# Mutating a minibinder against a Barnesiella DUF1828 protein

A tyrosine, aromatic but tipped with a polar hydroxyl, sits in the last strand of the target, a DUF1828 domain-containing protein from Barnesiella. Just before that strand comes a helix that mixes acidic and hydrophobic side chains.

Target sequence: MRTLKQVIIESNDDIELWSSITVWEGPRHELAIQLEFIDHDDHTRDHKITATLDRGEATLLADRLGIAPEAIPQTLFDRYGDTSNTSVPSGVEALFEEILNFILDHGARYRLIRE

Starting minibinder, 94 residues: QREEFIFYRKDDDVVVEIKSPSSGDTLTMGIPRDQLKAFLYKLRQLFRLSDNPKLLRAFLEAARGNSTSDRQLYLAIFLSIVFRFMRRRRRRRR

This is the structural model for those sequences.
């Protein structure tokens, strides 16, 4: 199985600020969901926030969704990849919060780290 | 390194465990489910600020030895600080 990053969404309606959400399966079968933020006016504000589900939690989430764990990235893309309300960075960031809440609603836990 | 935030459900609350990378200490707090999005929003805004790790660390240390009601007060203070930084960015945008 190959680990591929899936871009769920990225902003395109602000010249100075850019945000994106990517999801992937790590080499230990963890699920990673990352928000990246770029401030072209002040790159000291650039950062990434990564939520990680270990293998057991990713498996639990997949079971609750009725899918294979490796299908989680595509499932999140299919569910949240509509850009109509998220073309600005704040909309992308709000979607990240929705995804994280969705994970908790299905009984999985995650770790959140700023990189 | 930076603090690690662990989120999980317990009963009707969301538990947040905040682990210090330097000391190994953990601060645990509960957040009502309907306040989780607001908490995540404020935490993300704090993460955008270049010196926010110091502010977040100071807040967490001040909250560590306090009762549940005191932690609620510190959370309110934390959120108001994040709102102040958000207002600065909004004014700069134009």
């Amino acid at each position: 199985m190959r680990t591929l990053k899936q871009v769920i969404i990225e902003s395109n309606d602000d010249i100075e600020l850019w945000s994106s959400i990517t999801v992937w399966e790590g080499p230990r079968h963890e699920l990673a969901i990352q928000l990246e933020f770029i401030d072209h006016d002040d790159h000291t504000r650039d950062h990434k926030i990564t939520a990680t589900l270990d293998r057991g939690e990713a498996t639990l989430l997949a079971d609750r969704l009725g899918i294979a764990p490796e299908a989680i990235p595509q499932t999140l893309f299919d569910r949240y990849g509509d850009t109509s309300n998220t073309s600005v960075p704040s909309g992308v960031e709000a979607l990240f919060e929705e995804i994280l809440n969705f994970i908790l609603d299905h009984g999985a836990r995650y770790r959140l780290i700023r990189e | 390194q930076r603090e690690e935030f662990i989120f999980y459900r317990k009963d009707d609350d969301v538990v947040v465990e905040i682990k210090s990378p330097s000391s190994g200490d953990t601060l645990t707090m509960g957040i009502p489910r309907d306040q989780l999005k607001a908490f995540l929003y404020k935490l993300r805004q704090l993460f955008r600020l270049s010196d926010n790790p110091k502010l977040l660390r100071a807040f967490l240390e001040a909250a560590r030895g306090n009762s549940t009601s005191d932690r609620q007060l510190y959370l309110a203070i934390f959120l108001s600080i994040v709102f102040r930084f958000m207002r600065r960015r909004r004014r700069r945008r134009r």

All structures here are models, and every gain, loss or tie in binding is computed rather than measured. The starting binder has no reliably predicted placement on the target. It serves as the first working design, the name for the best sequence so far, from which each mutant is made and with which it is compared.

## E4A/Y41V

The E4A/Y41V mutant underperforms the starting design in silico. It removes a negative charge from the binder's first strand and swaps an aromatic ring in its first helix for a small, branched side chain. Neither sequence docks convincingly, so there are no dependable contacts to explain the loss. Both mutations are dropped.

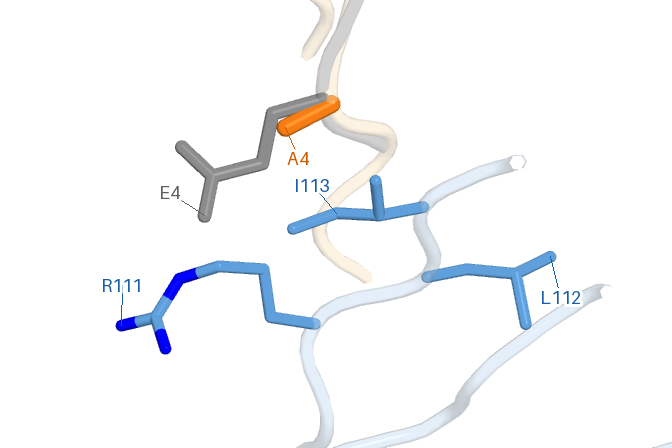
Position 4 with E4A, near target Arg111, Leu112 and Ile113, with the old side chain gray, the new one orange and target residues blue. Throughout, dashed lines are the polar contacts of just the one model drawn; only those that persist from model to model count as bonds in the text.

## L49A

With L49A, the binder outperforms the working design in silico. The model now settles on a placement, yet binder Ala49, in a loop, makes no consistent contact with the target. Trimming the leucine may help indirectly, perhaps by changing how the loop lies, but the contacts do not say. L49A is carried forward.

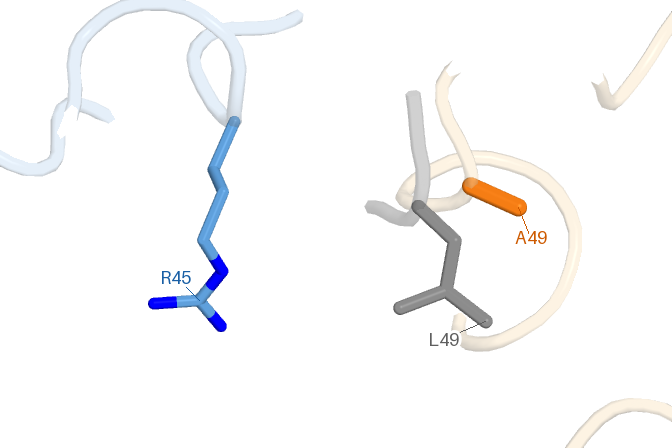
The L49A mutation, shown with target Arg45.

## R44L/Q45K

R44L/Q45K outperforms the working design in silico. In the binder's first helix, Arg44 lies against target Leu35, Ile49 and Glu93 and forms salt bridges with Glu93 and Glu97. Its replacement, Leu44, nestles among target Ile49, Glu93, Phe96 and Glu97. Next door, binder Lys45 pairs with target Glu93, whereas Gln45 had no lasting partner.

The pair seems to divide the work, with leucine covering hydrophobic surface and lysine supplying the charge, though neither can be credited alone. Elsewhere, binder Arg9 gains contact with target Leu104, and binder Lys37 loses its salt bridge to target Glu98. Both mutations are kept.

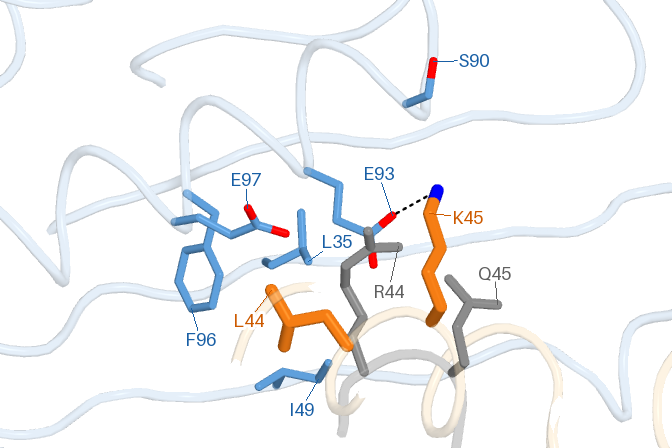
R44L/Q45K among target Leu35, Ile49, Glu93, Phe96 and Glu97.

## E3L/F5K/L44I

The E3L/F5K/L44I mutant underperforms by a wide margin in silico, and its placement becomes uncertain. In the working design, binder Glu3 only grazes target Leu112 and Ile113, while binder Phe5 hydrogen-bonds to Leu112, backbone to backbone. Lysine could make that bond too, but might support the strand less well. Isoleucine at binder position 44 branches closer to the backbone than leucine and may fit poorly by target Ile49 and Phe96. The blame cannot be divided, and all three are discarded.

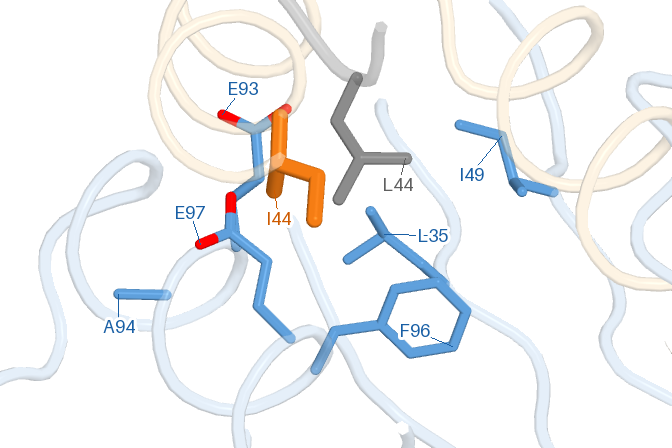
L44I, with the mutant laid onto the earlier design's pose, near target Ile49, Glu93, Phe96 and Glu97.

## Y41H

Y41H on its own outperforms the working design in silico. Tyr41, in the binder's first helix, only brushes target Glu97, whereas His41 hydrogen-bonds to it. The shorter imidazole side chain plausibly places a donor where the carboxylate can reach it. His41 joins the working design.

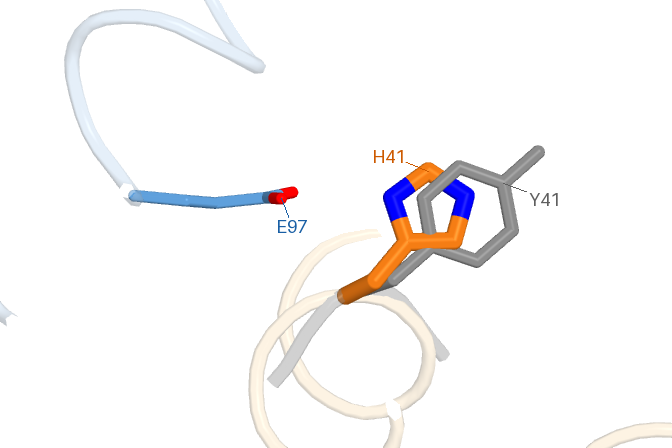
Y41H beside target Glu97.

## L40I/L43Y/L44N

In silico, L40I/L43Y/L44N underperforms severely, leaving no trustworthy docking. All three leucines belong to the binder's first helix: Leu40 rests against target Glu97 and Leu100, Leu43 skims target Leu112, and Leu44 covers target Ile49 and Phe96. A short, polar asparagine on that hydrophobic patch is a natural suspect, but the branched isoleucine or bulky tyrosine could also disturb the helix. None is retained.

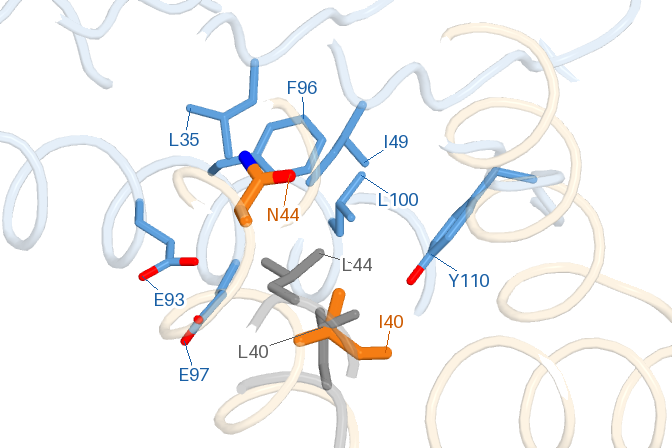
L44N and L40I, with the mutant laid onto the earlier design's pose, near target Ile49, Phe96, Glu97 and Leu100.

## L44A

L44A alone heavily underperforms the working design in silico. Binder Leu44 contacts target Ile49, Glu93, Phe96 and Glu97, and with alanine in its place the model no longer finds a dependable binding mode. Alanine suits helices, so the likely cause is the lost side-chain bulk. Leu44 stays.

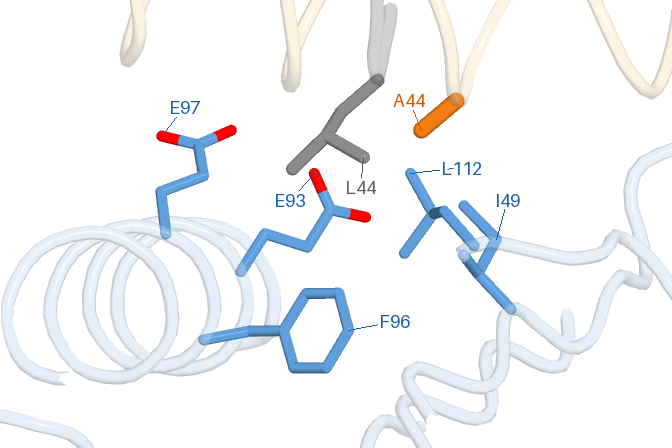
L44A facing target Ile49, Glu93, Phe96, Glu97 and Leu112.

## H41P

H41P underperforms sharply in silico. Proline cannot donate the hydrogen bond that binder His41 gives to target Glu97, and the whole placement becomes doubtful. Since tyrosine allowed docking without that bond, the larger problem is probably proline's tendency to break a helix, here the one carrying Leu44. Histidine remains.

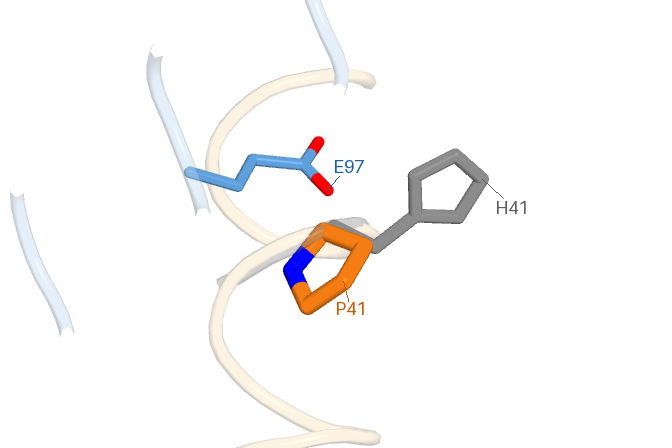
H41P beside target Glu97.

## R2E/E3N

The R2E/E3N mutant underperforms in silico. In the binder's N-terminal loop, Arg2 lies along target Ile113 and Arg114, despite sharing the latter's positive charge. Glutamate might seem a better match, but Glu2 makes only glancing contact with either. Binder Asn3, like Glu3, hardly reaches target Leu112 and Ile113. Lost packing may outweigh the relief of repulsion, and both mutations are set aside.

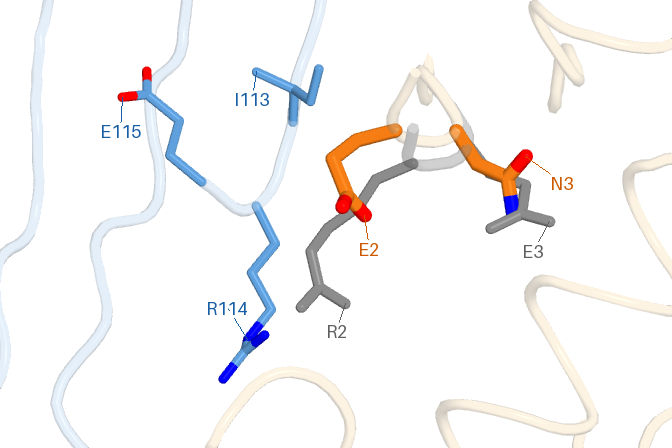
R2E/E3N near target Ile113, Arg114 and Glu115.

## R90N

R90N performs about level with the working design in silico. Position 90 is in the binder's third helix, where neither arginine nor asparagine holds a contact with the target, which fits the tie. The working design keeps Arg90.

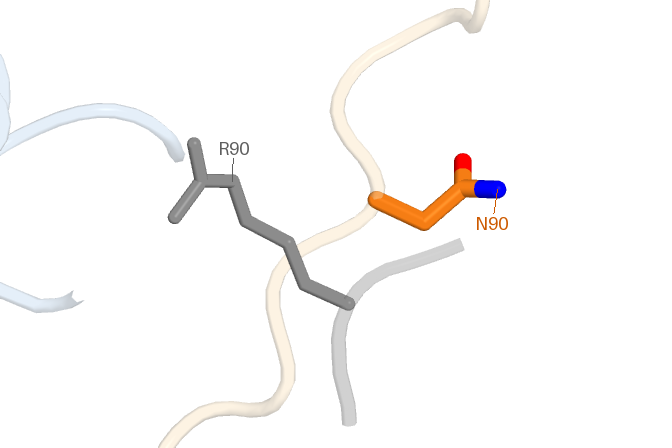
R90N, with the old binder laid onto the new pose and no target residue close enough to draw.

## E3V/F47L/R48S

Together, E3V/F47L/R48S outperforms the working design in silico. Binder Val3 stays as peripheral as Glu3. In the first helix, binder Leu47 preserves the phenylalanine's contacts with target Ile49, Leu112 and Arg114, including a backbone hydrogen bond to Arg114. Binder Arg48 leans on target Phe37 and His47, while Ser48 gives up Phe37 and adds a hydrogen bond to His47.

Binder Arg2 also no longer sits close to the like charge of target Arg114. The new bond and the eased repulsion could both help, but no mutation is tested separately. All three go forward.

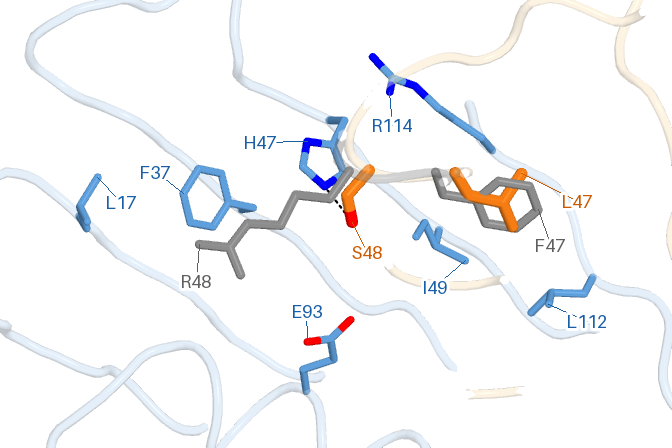
F47L/R48S near target Phe37, His47, Ile49, Leu112 and Arg114.

## L27I/L40R

L27I/L40R outperforms the working design in silico. Position 27, in the binder's third strand, has no regular target contact with either side chain. Binder Leu40 touches target Glu97 and Leu100, whereas Arg40 keeps Leu100 and hydrogen-bonds to target Asn101 and Tyr110. Arginine seems suited to this mixed surface, with a hydrocarbon stem for the leucine and a polar tip for the residues beyond.

Binder Arg9 also gains a hydrogen bond to the backbone of target Leu104, as binder Phe7 loses contact with that residue. Arg40 is the more visible explanation, although Ile27 could act through the fold. Both are adopted.

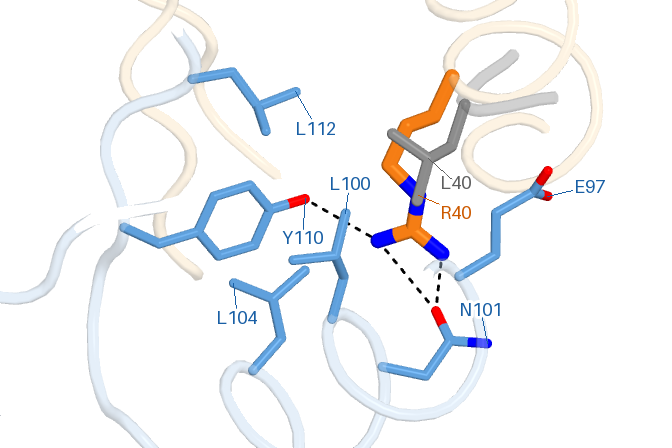
L40R among target Glu97, Leu100, Asn101 and Tyr110.

## I6T/Y8R

The I6T/Y8R mutant underperforms in silico. In the binder's first strand, Thr6 still meets target Arg111 and Arg8 still meets target Arg109, but both are more polar than the residues they replace, and Arg8 faces its own charge. Binder Glu4 loses target Arg111, and binder Arg9 loses its hydrogen bonds to the backbone of target Leu104 and Asp105. Binder Arg89 also comes near target Arg45, another like-charge pairing. The strand may be less well seated, and neither mutation is kept.

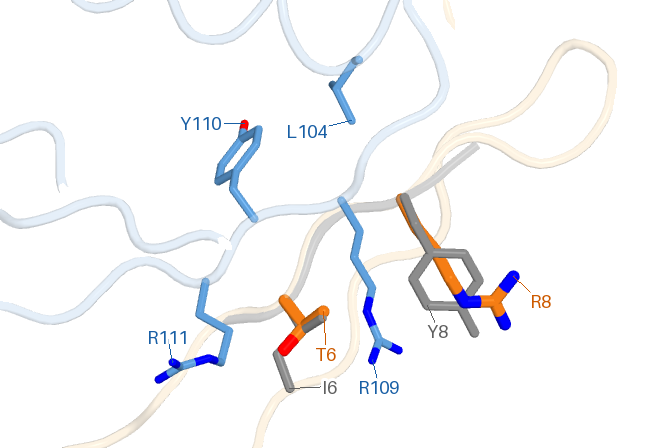
I6T/Y8R alongside target Arg109, Tyr110 and Arg111.

## R9L

By itself, R9L underperforms the working design in silico. Arg9, in the binder's first strand, hydrogen-bonds to the backbone of target Leu104 and Asp105, at the end of the target helix, where free carbonyls welcome a positive donor. Leucine has no side-chain donor and makes only faint contact with Leu104, which probably explains the loss. Binder His41 also loses its packing against target Glu97. Arg9 stays.

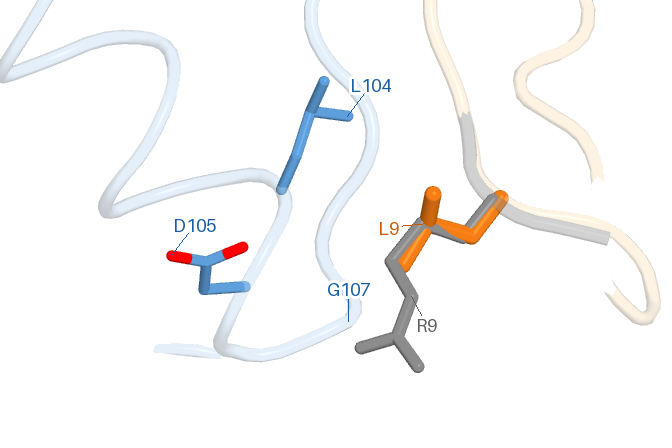
R9L near target Leu104, Asp105 and Gly107.

## E4F/R9N/R40M

In silico, E4F/R9N/R40M underperforms the working design. Binder Phe4 touches target Arg111 and Ile113 as Glu4 does, but offers no opposite charge to the arginine. The shorter binder Asn9 keeps the bond to the backbone of target Leu104 and misses Asp105. Binder Met40 loses the bonds to target Asn101 and Tyr110, only skimming Leu100, Tyr110 and Leu112.

Binder Phe7 regains target Leu104, while binder Ile6 loses target Arg111. The missing hydrogen bonds are a plausible shared cause, and all three mutations are dropped.

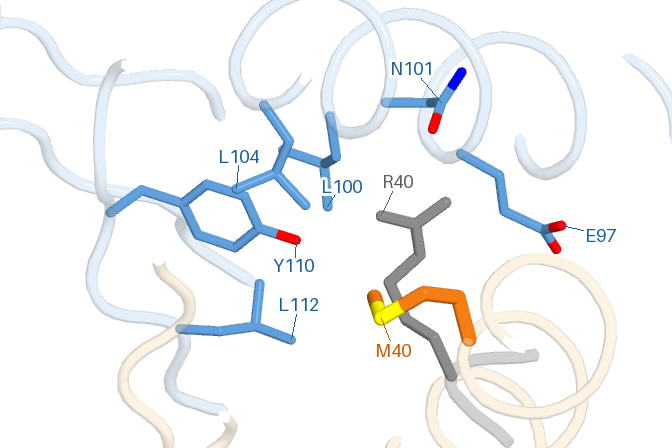
R40M near target Leu100, Asn101, Tyr110 and Leu112.

## I6T/R9L/R84N

I6T/R9L/R84N underperforms in silico. Binder Thr6 keeps contact with target Arg111, and position 84, in the binder's third helix, has no steady partner before or after. Binder Leu9 now rests against target Leu104 but again lacks the backbone hydrogen bonds, and binder His41 again loses its packing on target Glu97. R9L alone was already unfavorable and may account for the result. The working design is unchanged.

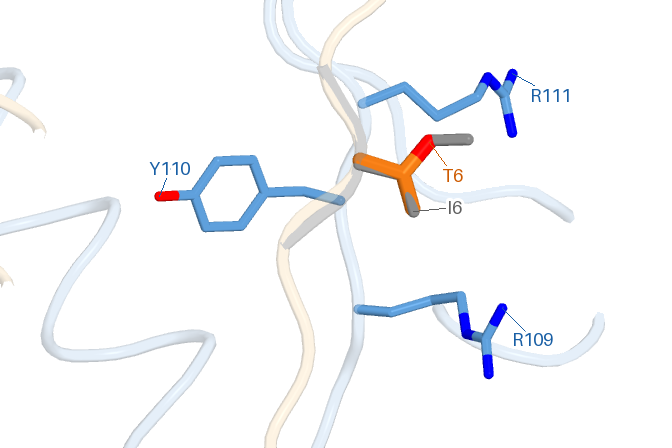
I6T beside target Arg109, Tyr110 and Arg111.

## The final design

The best design overall carries E3V/L27I/L40R/Y41H/R44L/Q45K/F47L/R48S/L49A. It far outperforms the start in silico, and its interface is predicted with confidence.

Final sequence: QRVEFIFYRKDDDVVVEIKSPSSGDTITMGIPRDQLKAFRHKLLKLLSASDNPKLLRAFLEAARGNSTSDRQLYLAIFLSIVFRFMRRRRRRRR

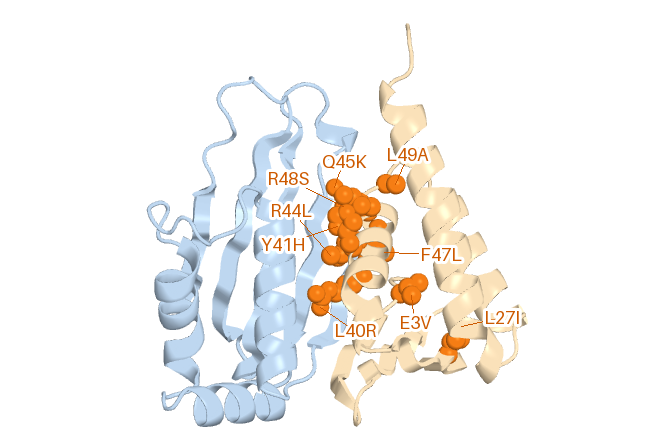
The final complex, with the target pale blue, the binder pale orange and side chains that differ from the start as orange spheres.

## What this target wants

The predictions favor a binder that presents a strand and a helix together. The strand pairs with the target's last strand through backbone hydrogen bonds, from binder Phe5 to target Leu112 and from binder Phe7 to target Tyr110. Binder Glu4, Ile6 and Tyr8 lie against target Arg109, Arg111 and Ile113. Position 9 does best with a long, positive donor that reaches the backbone of target Leu104 and Asp105.

On the binder's helix, the models favor leucine at 44 to cover target Ile49, Phe96 and Leu112, with polar partners around it: arginine at 40 for target Asn101 and Tyr110, histidine at 41 for Glu97, lysine at 45 for Glu93 and serine at 48 for His47. Binder Leu47 adds a backbone bond to target Arg114. Of these side chains, only Leu44 and His41 are tested by single mutations. Alanine at 49 is also favored, for reasons the contacts do not reveal.

The predictions argue against shrinking position 44 to alanine, putting proline at 41 or trading the donor at 9 for leucine. Less certainly, since the mutations came in groups, they disfavor a purely hydrophobic residue at 40, glutamate at 2 and added positive charge facing the arginines of the target's strand.